# Editing a nanobody against the Nudix domain of NudC

The target is the Nudix hydrolase domain of the NAD-capped RNA hydrolase NudC from Escherichia coli.

Target sequence: PQIAPCIIVAIRRDDSILLAQHTRHRNGVHTVLAGFVEVGETLEQAVAREVMEESGIKVKNLRYVTSQPWPFPQSLMTAFMAEYDSGDIVIDPKELLEANWYRYDDLPLLPPPGTVARRLIEDT

Starting nanobody, numbered sequentially rather than by an antibody scheme: EVQLVESGGGLVQPGRSLTLSCAASGFTISYILMGWYRQAPGKQRELVAAIRGGSTDYADSVKGRFTISRDNAKNSIYLQMNSLRPEDTALYYCAAAFIDEMKPYWGQGTQVTVSS

The two are predicted to dock like this:
């Protein structure tokens, strides 16, 4: 098939969610983590790999939320919720300006309504 | 700020070659889904070629003639266009897609005209 699978994942810890500011978002937008699935990976393996690569943490209890076709060029976005398991945040400064746990009652600037990222942040 | 700047377009005779370049700034291109699209007058913008990691994809009309490539050190992608035909005449756009965003970023485009 010519469909390129990708994952997007929101990670919860207690009353907080892991949000990151990518280098391209100098306006302060914070979002969840995402990445493409590599050859030979399951979706769950891609989530674990991307989360470790971008943030340095381990997650557990992955739960599929939804999928969305994404037309550039032909991709399938698969959305997950996950729970924090262990590790301290260690970011790749080439990709991220900042990453932290944000309480749901004190969130930074978020992606627009209607995006899968926004849905994951708002889904409890 | 994400910016994509295309270059290398021009007027060429049928059967000749051109190389398009797209320089990216504001992000590192390594594993980002990037590609080339083209739009001829009166037609919809169409995918020409895409690259992510080691994977490439091409429109049927250009397979065997065009090659997309990436140079991470120069933070750029390229489109090598061989055996050009008049129907390849179009404005060529570089695009970058981030999967946490609903729409791609586009360059300004570079014109390729294939004519005798």
């Amino acid at each position: 098939p010519q469909i390129a699978p990708c994952i997007i994942v929101a990670i919860r810890r207690d009353d907080s969610i892991l949000l990151a500011q990518h280098t391209r978002h100098r306006n302060g937008v914070h979002t969840v983590l995402a990445g493409f699935v590599e050859v030979g990976e399951t979706l769950e393996q891609a989530v674990a790999r991307e989360v470790m690569e971008e943030s340095g943490i381990k997650v557990k209890n992955l739960r599929y939320v939804t999928s969305q076709p994404w037309p550039f060029p032909q991709s399938l976005m698969t959305a997950f919720m996950a729970e924090y398991d262990s590790g301290d945040i260690v970011i790749d400064p080439k990709e991220l300006l900042e990453a932290n746990w944000y309480r749901y009652d004190d969130l930074p600037l978020l992606p627009p309504p209607g995006t899968v990222a926004r849905r994951l942040i708002e889904d409890t | 700020e994400v910016q994509l700047v295309e270059s290398g377009g021009g007027l060429v005779q049928p059967g000749r070659s051109l190389t398009l370049s797209c320089a990216a700034s504001g992000f590192t291109i390594s594993y980002i889904l990037m590609g080339w699209y083209r739009q001829a007058p009166g037609k919809q913008r169409e995918l020409v070629a895409a690259i992510r990691g080691g994977s490439t994809d091409y429109a049927d009309s250009v397979k065997g003639r065009f090659t997309i490539s990436r140079d991470n050190a120069k933070n750029s992608i390229y489109l090598q266009m061989n055996s050009l035909r008049p129907e390849d005449t179009a404005l060529y756009y570089c695009a970058a897609a981030f999967i946490d965003e609903m729409k791609p970023y586009w360059g300004q485009g570079t014109q390729v005209t294939v004519s005798s």

All structures and binding outcomes below were computed, and none was measured.

## Round 1: F98Q

F98Q replaced an aromatic ring in the binder's CDR3 with a polar amide. The starting design had no reliable placement on NudC, so F98 had no assignable contacts. Predicted binding was reduced, and the edit was dropped. The variant could not be placed either, leaving no contacts to explain the loss.

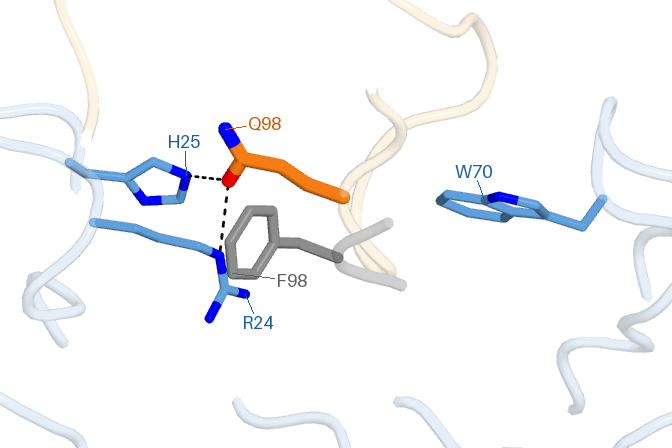
F98Q near NudC R24, H25 and W70, with the old side chain in gray, the new one in orange and target residues in blue. Throughout, dashed lines are the polar contacts of just the one model drawn; the text follows the consensus of the predictions, so the two can differ.

## Round 2: T28R

In CDR1, T28R put a long, positive side chain in place of a threonine with no established partners. Predicted binding was essentially unchanged, so the starting design remained the running best. How the binder sat on the target was still uncertain.

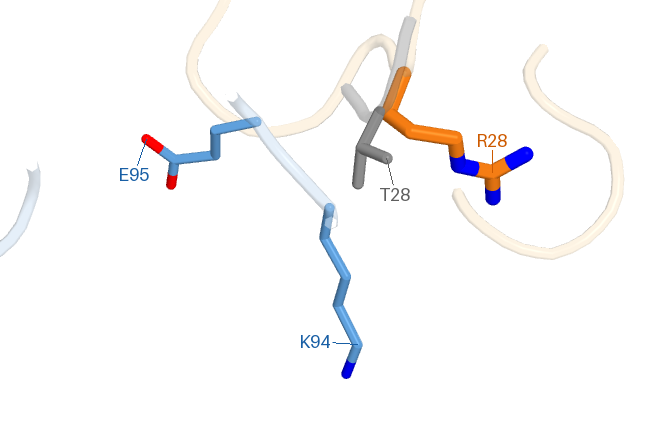
T28R shown with NudC K94 and E95.

## Round 3: R52F + A96D

R52F made a charged CDR2 position aromatic, while A96D added an acid at the base of CDR3. Neither old residue had dependable contacts. The pair was expected to hurt and was discarded. No credible binding arrangement emerged, and the loss could not be assigned to either edit.

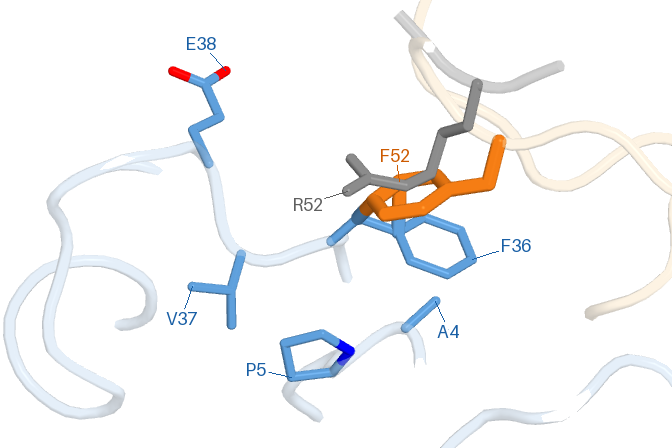
R52F shown with NudC A4, P5, F36, V37 and E38.

## Round 4: G35F

G35F added a phenyl ring at the end of CDR1, where glycine had offered no side chain. The modelled interface improved, and this became the running best.

The binder now had a well-defined placement, with F35 against NudC F72 and P73. Aromatic and proline rings pack well together, so the new side chain probably gave the binder a hydrophobic foothold on that loop.

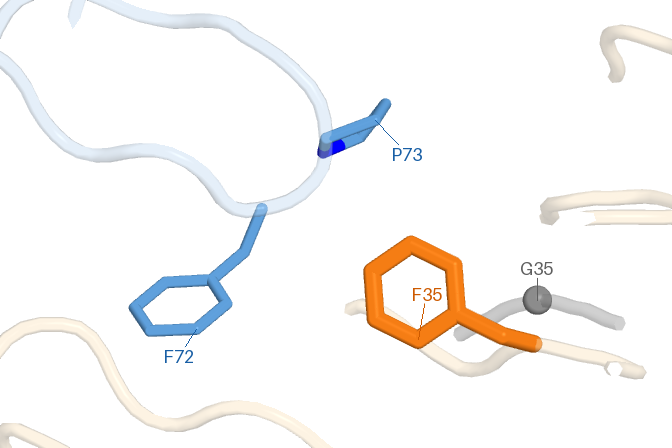
G35F shown with NudC F72 and P73.

## Round 5: K103V

K103V swapped a flexible CDR3 lysine, which only grazed NudC F72, for a short, branched valine. Predicted binding was sharply reduced, and the lysine stayed.

The binder could no longer be placed reliably. So faint a contact hardly explains that, although branching close to the backbone may have disturbed the shape of CDR3.

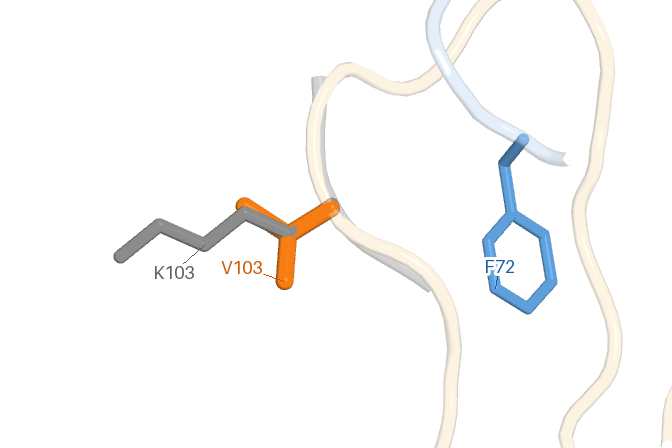
K103V shown with NudC F72.

## Round 6: R52Y

R52Y introduced a tyrosine where the CDR2 arginine had rested against NudC F36. The modelled interface deteriorated, so the edit was not kept.

The placement became uncertain again, leaving the cause unclear. An aromatic neighbour on the target was evidently not enough to make tyrosine a good fit.

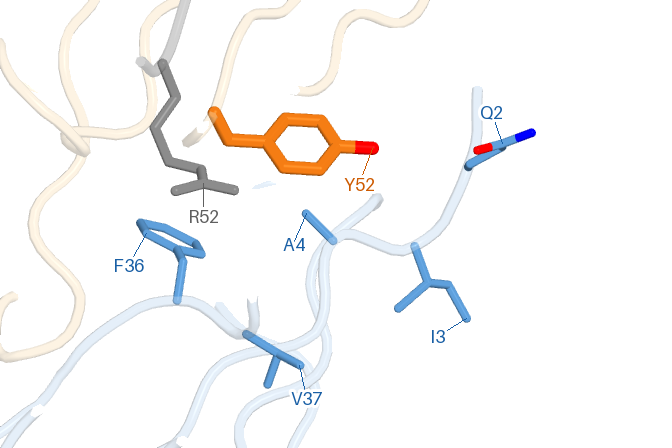
R52Y shown with NudC Q2, I3, A4, F36 and V37.

## Round 7: I99L + M102S

Both edits fell in CDR3. Binder I99 sat in a largely hydrophobic pocket formed by NudC C6, A34, G35, F36, W70 and M77, with a backbone hydrogen bond to W70. Binder M102 lay against NudC T115. Predicted binding was slightly improved, and both edits were carried forward.

L99 occupied the same pocket without the hydrogen bond, S102 just brushed NudC F72, and binder D100 gained contact with NudC T31. Leucine may have suited the pocket's shape, or the smaller serine may have let the loop settle, but their effects could not be separated.

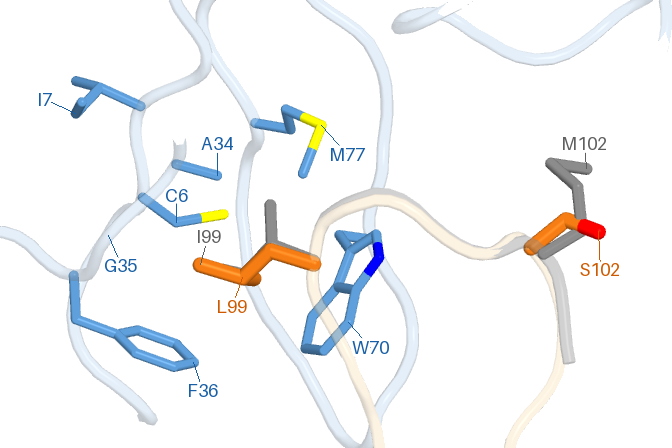
I99L + M102S shown with NudC C6, A34, G35, F36, W70 and M77.

## Round 8: K103V

K103V was tried on the updated CDR3, where the lysine still only skimmed NudC F72. The edit was expected to hurt and was left out.

Valine made the same marginal contact, but other positions changed. Binder L33 moved from NudC W70 to P73, binder D57 moved from NudC P1 to Q2, and binder A97 lost NudC F72. Binder R52 gained a hydrogen bond to the backbone of NudC V37. This suggested an indirect cost, through how the binder was seated.

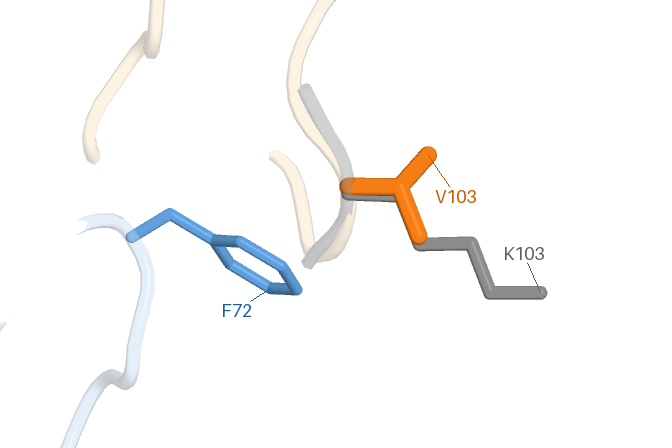
K103V alongside NudC F72.

## Round 9: D57Y

D57Y replaced a CDR2 aspartate that touched NudC P1 with a larger, uncharged ring. Predicted binding stayed about the same, and the running best kept its aspartate.

Y57 reached NudC I3 as well as P1, while binder L33 lost contact with NudC F36. The gain and the loss may have cancelled out.

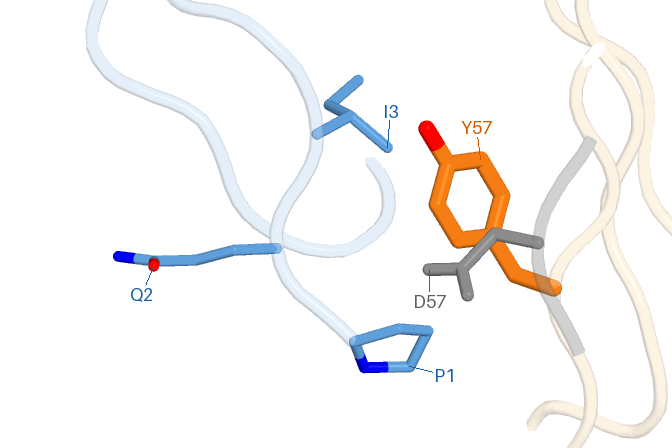
D57Y shown with NudC P1, Q2 and I3.

## Round 10: D100S + K103V

D100S removed a CDR3 acid that formed a salt bridge with NudC R24 and touched T31. K103V replaced the lysine at the edge of NudC F72. Together they reduced predicted binding, and neither was kept.

S100 hydrogen-bonded to NudC R24 and made a backbone hydrogen bond to T31, while V103 met NudC P112 and T115. The binder shifted, bringing its L33 and F35 onto NudC P71 and its L47 onto NudC F72, at the expense of contacts with W70 and P73. Valine's earlier results made it the likelier cause, though this pair did not isolate it.

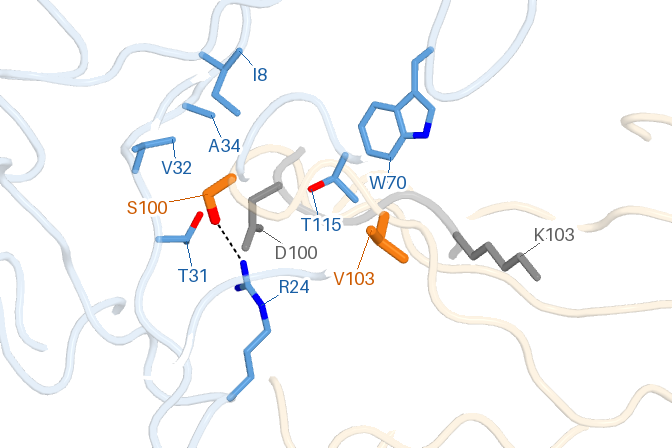
D100S + K103V shown with NudC I8, R24, T31, W70 and T115.

## Round 11: D57Y + P104I

D57Y came paired with P104I, at the end of CDR3. The aspartate had touched NudC P1, and the proline had lain against NudC F72. The modelled interface improved, and both edits entered the running best.

Y57 contacted NudC Q2, I3 and Q74, hydrogen-bonding to Q74, and I104 settled against NudC W70 and P71. As the binder shifted, its framework residues Y37 and L47 met NudC F72, its L33 traded NudC W70 for P71, and its F35 and L47 left NudC P73.

D57Y alone had been neutral on the same design, which pointed to P104I, by itself or together with the tyrosine. Isoleucine probably freed the backbone while offering more hydrophobic surface to the target's loop.

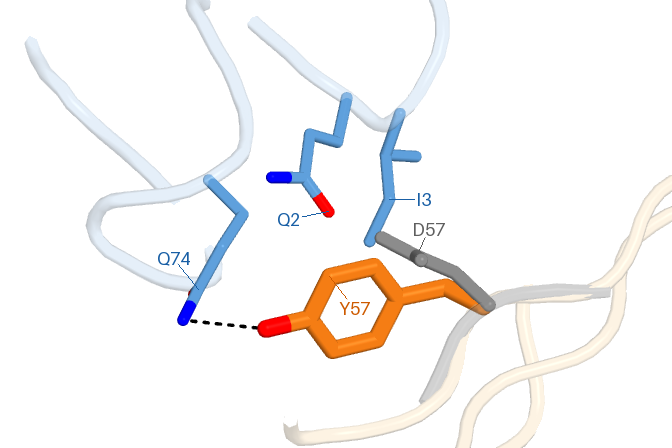
D57Y shown with NudC Q2, I3 and Q74, with the old binder laid onto the new pose.

## Round 12: L99H

L99H put a polar ring in place of the CDR3 leucine nestled among NudC C6, G35, F36, W70 and M77. Predicted binding was greatly reduced, and leucine was retained.

The variant had no trustworthy placement. Burying histidine's nitrogens without suitable hydrogen-bond partners was probably costly in a pocket that had accepted both isoleucine and leucine.

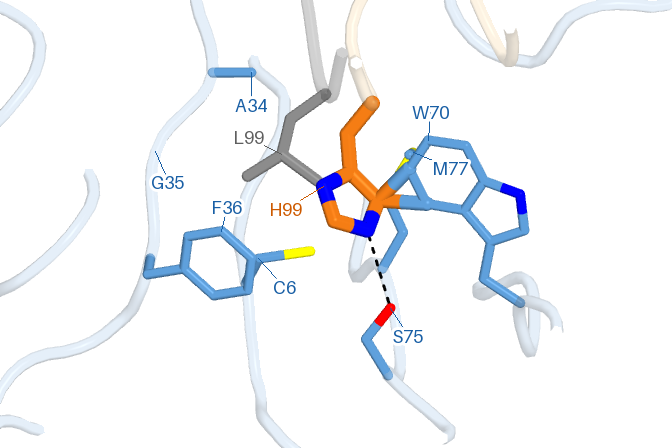
L99H shown with NudC C6, G35, F36, W70 and M77.

## Round 13: F35G

F35G restored the original CDR1 glycine, removing the ring that lay against NudC F72. The modelled interface deteriorated badly, so F35 stayed.

Glycine scarcely reached that residue. Binder L33 slid from NudC P71 to P73, binder A97 lost NudC P71, and binder Y57 lost NudC I3. New contacts from binder I32 to NudC R24 and from binder Y37 to the backbone of NudC P71 did not compensate. Together with round 4, this supported the ring's role as an anchor.

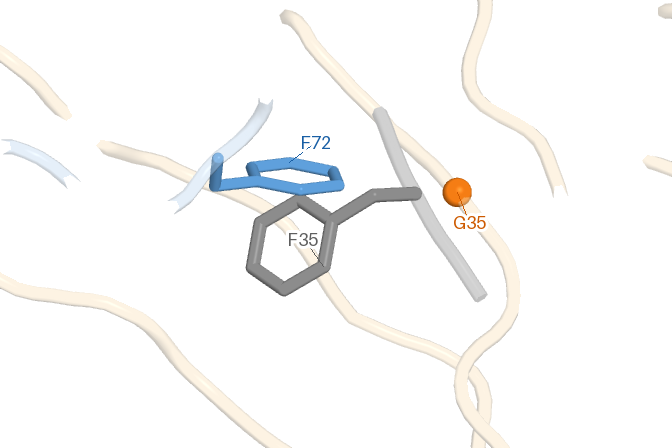
F35G shown with NudC F72.

## Round 14: D100S

This time D100S came alone. The aspartate had a salt bridge with NudC R24, plus packing and a backbone hydrogen bond with T31. The edit was expected to help slightly and was carried forward.

S100 kept the backbone bond and hydrogen-bonded to NudC H22, while binder E101 gained contact with NudC T31. A small hydroxyl may have fitted this polar spot well enough to offset the lost salt bridge.

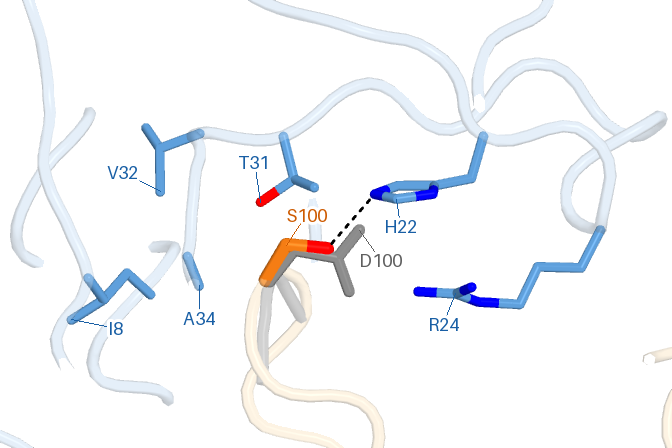
D100S shown with NudC I8, H22, R24 and T31.

## Round 15: F98Y

F98Y added a hydroxyl to the CDR3 ring that rested against NudC R24. Predicted binding was severely reduced, and the edit was rejected.

With no dependable placement, contacts could not explain the size of the loss. Glutamine had also fared worse here, so this position may tolerate polar groups poorly.

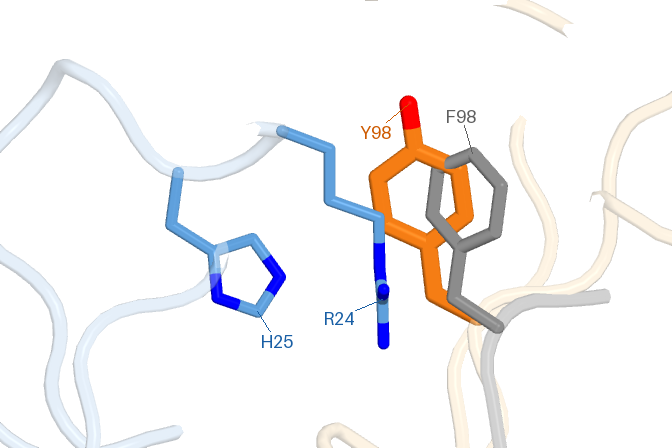
F98Y shown with NudC R24 and H25.

## Round 16: R52W + K103M

R52W replaced the CDR2 arginine lying against NudC F36, and K103M replaced the CDR3 lysine that now only brushed NudC W70. Predicted binding was improved, and both edits were kept.

W52 retained NudC F36 and extended to I3 and A4, while M103 met NudC P112. Binder F27 also gained NudC R24, and binder S102 gained NudC V116. The broad indole may have spanned a patch that smaller rings could not, and methionine may have preserved lysine's flexible reach where valine had not. Neither edit was tried alone, so the credit belonged to the pair.

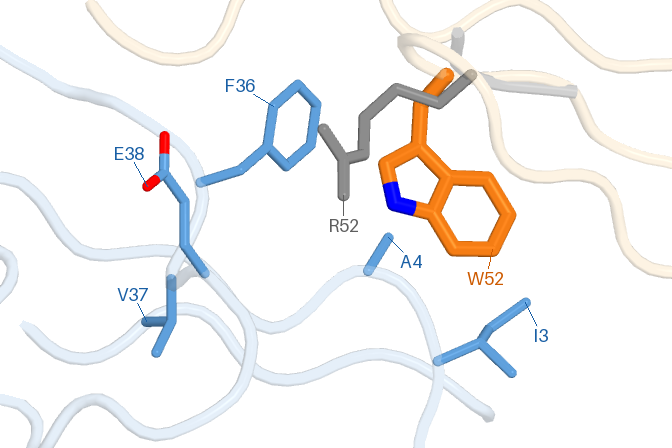
R52W shown with NudC I3, A4, F36, V37 and E38.

## The final design

The overall best came from round 16 and carried G35F + R52W + D57Y + I99L + D100S + M102S + K103M + P104I. Its predicted binding was greatly improved over the start, and its interface was modelled with confidence.

Final sequence: EVQLVESGGGLVQPGRSLTLSCAASGFTISYILMFWYRQAPGKQRELVAAIWGGSTYYADSVKGRFTISRDNAKNSIYLQMNSLRPEDTALYYCAAAFLSESMIYWGQGTQVTVSS

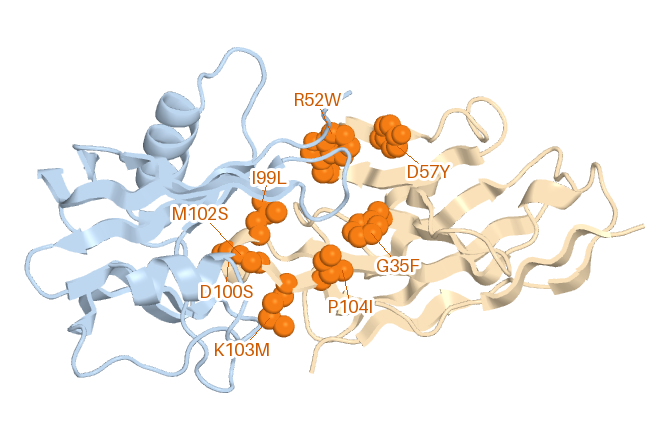
The final complex, with NudC in pale blue, the binder in pale orange and the side chains that differ from the start as orange spheres.

## What this target wants from a binder

The predictions favored hydrophobic cover for the NudC loop bearing W70, P71 and F72. A phenylalanine at binder position 35 was the best-supported anchor, joined by L33, Y37, L47, A50, A97 and I104. They also favored an aliphatic residue at binder position 99, against NudC C6, G35, F36 and M77. Nearby, the binder's large aromatics W52 and Y57 covered NudC I3, though neither was shown to help alone.

Around NudC H22, R24, H25 and T31, the preferred arrangement was more polar. Binder S100 supplied hydrogen bonds and binder E101 formed a salt bridge with NudC R24, against which the binder's F27 and F98 also packed. Further along CDR3, a small S102 hydrogen-bonded to the backbone of NudC A117 and an unbranched M103 reached NudC P112, each having arrived in a paired edit.

On the binder, the predictions argued against glycine at 35, histidine at 99, glutamine or tyrosine at 98, tyrosine at 52 and valine at 103.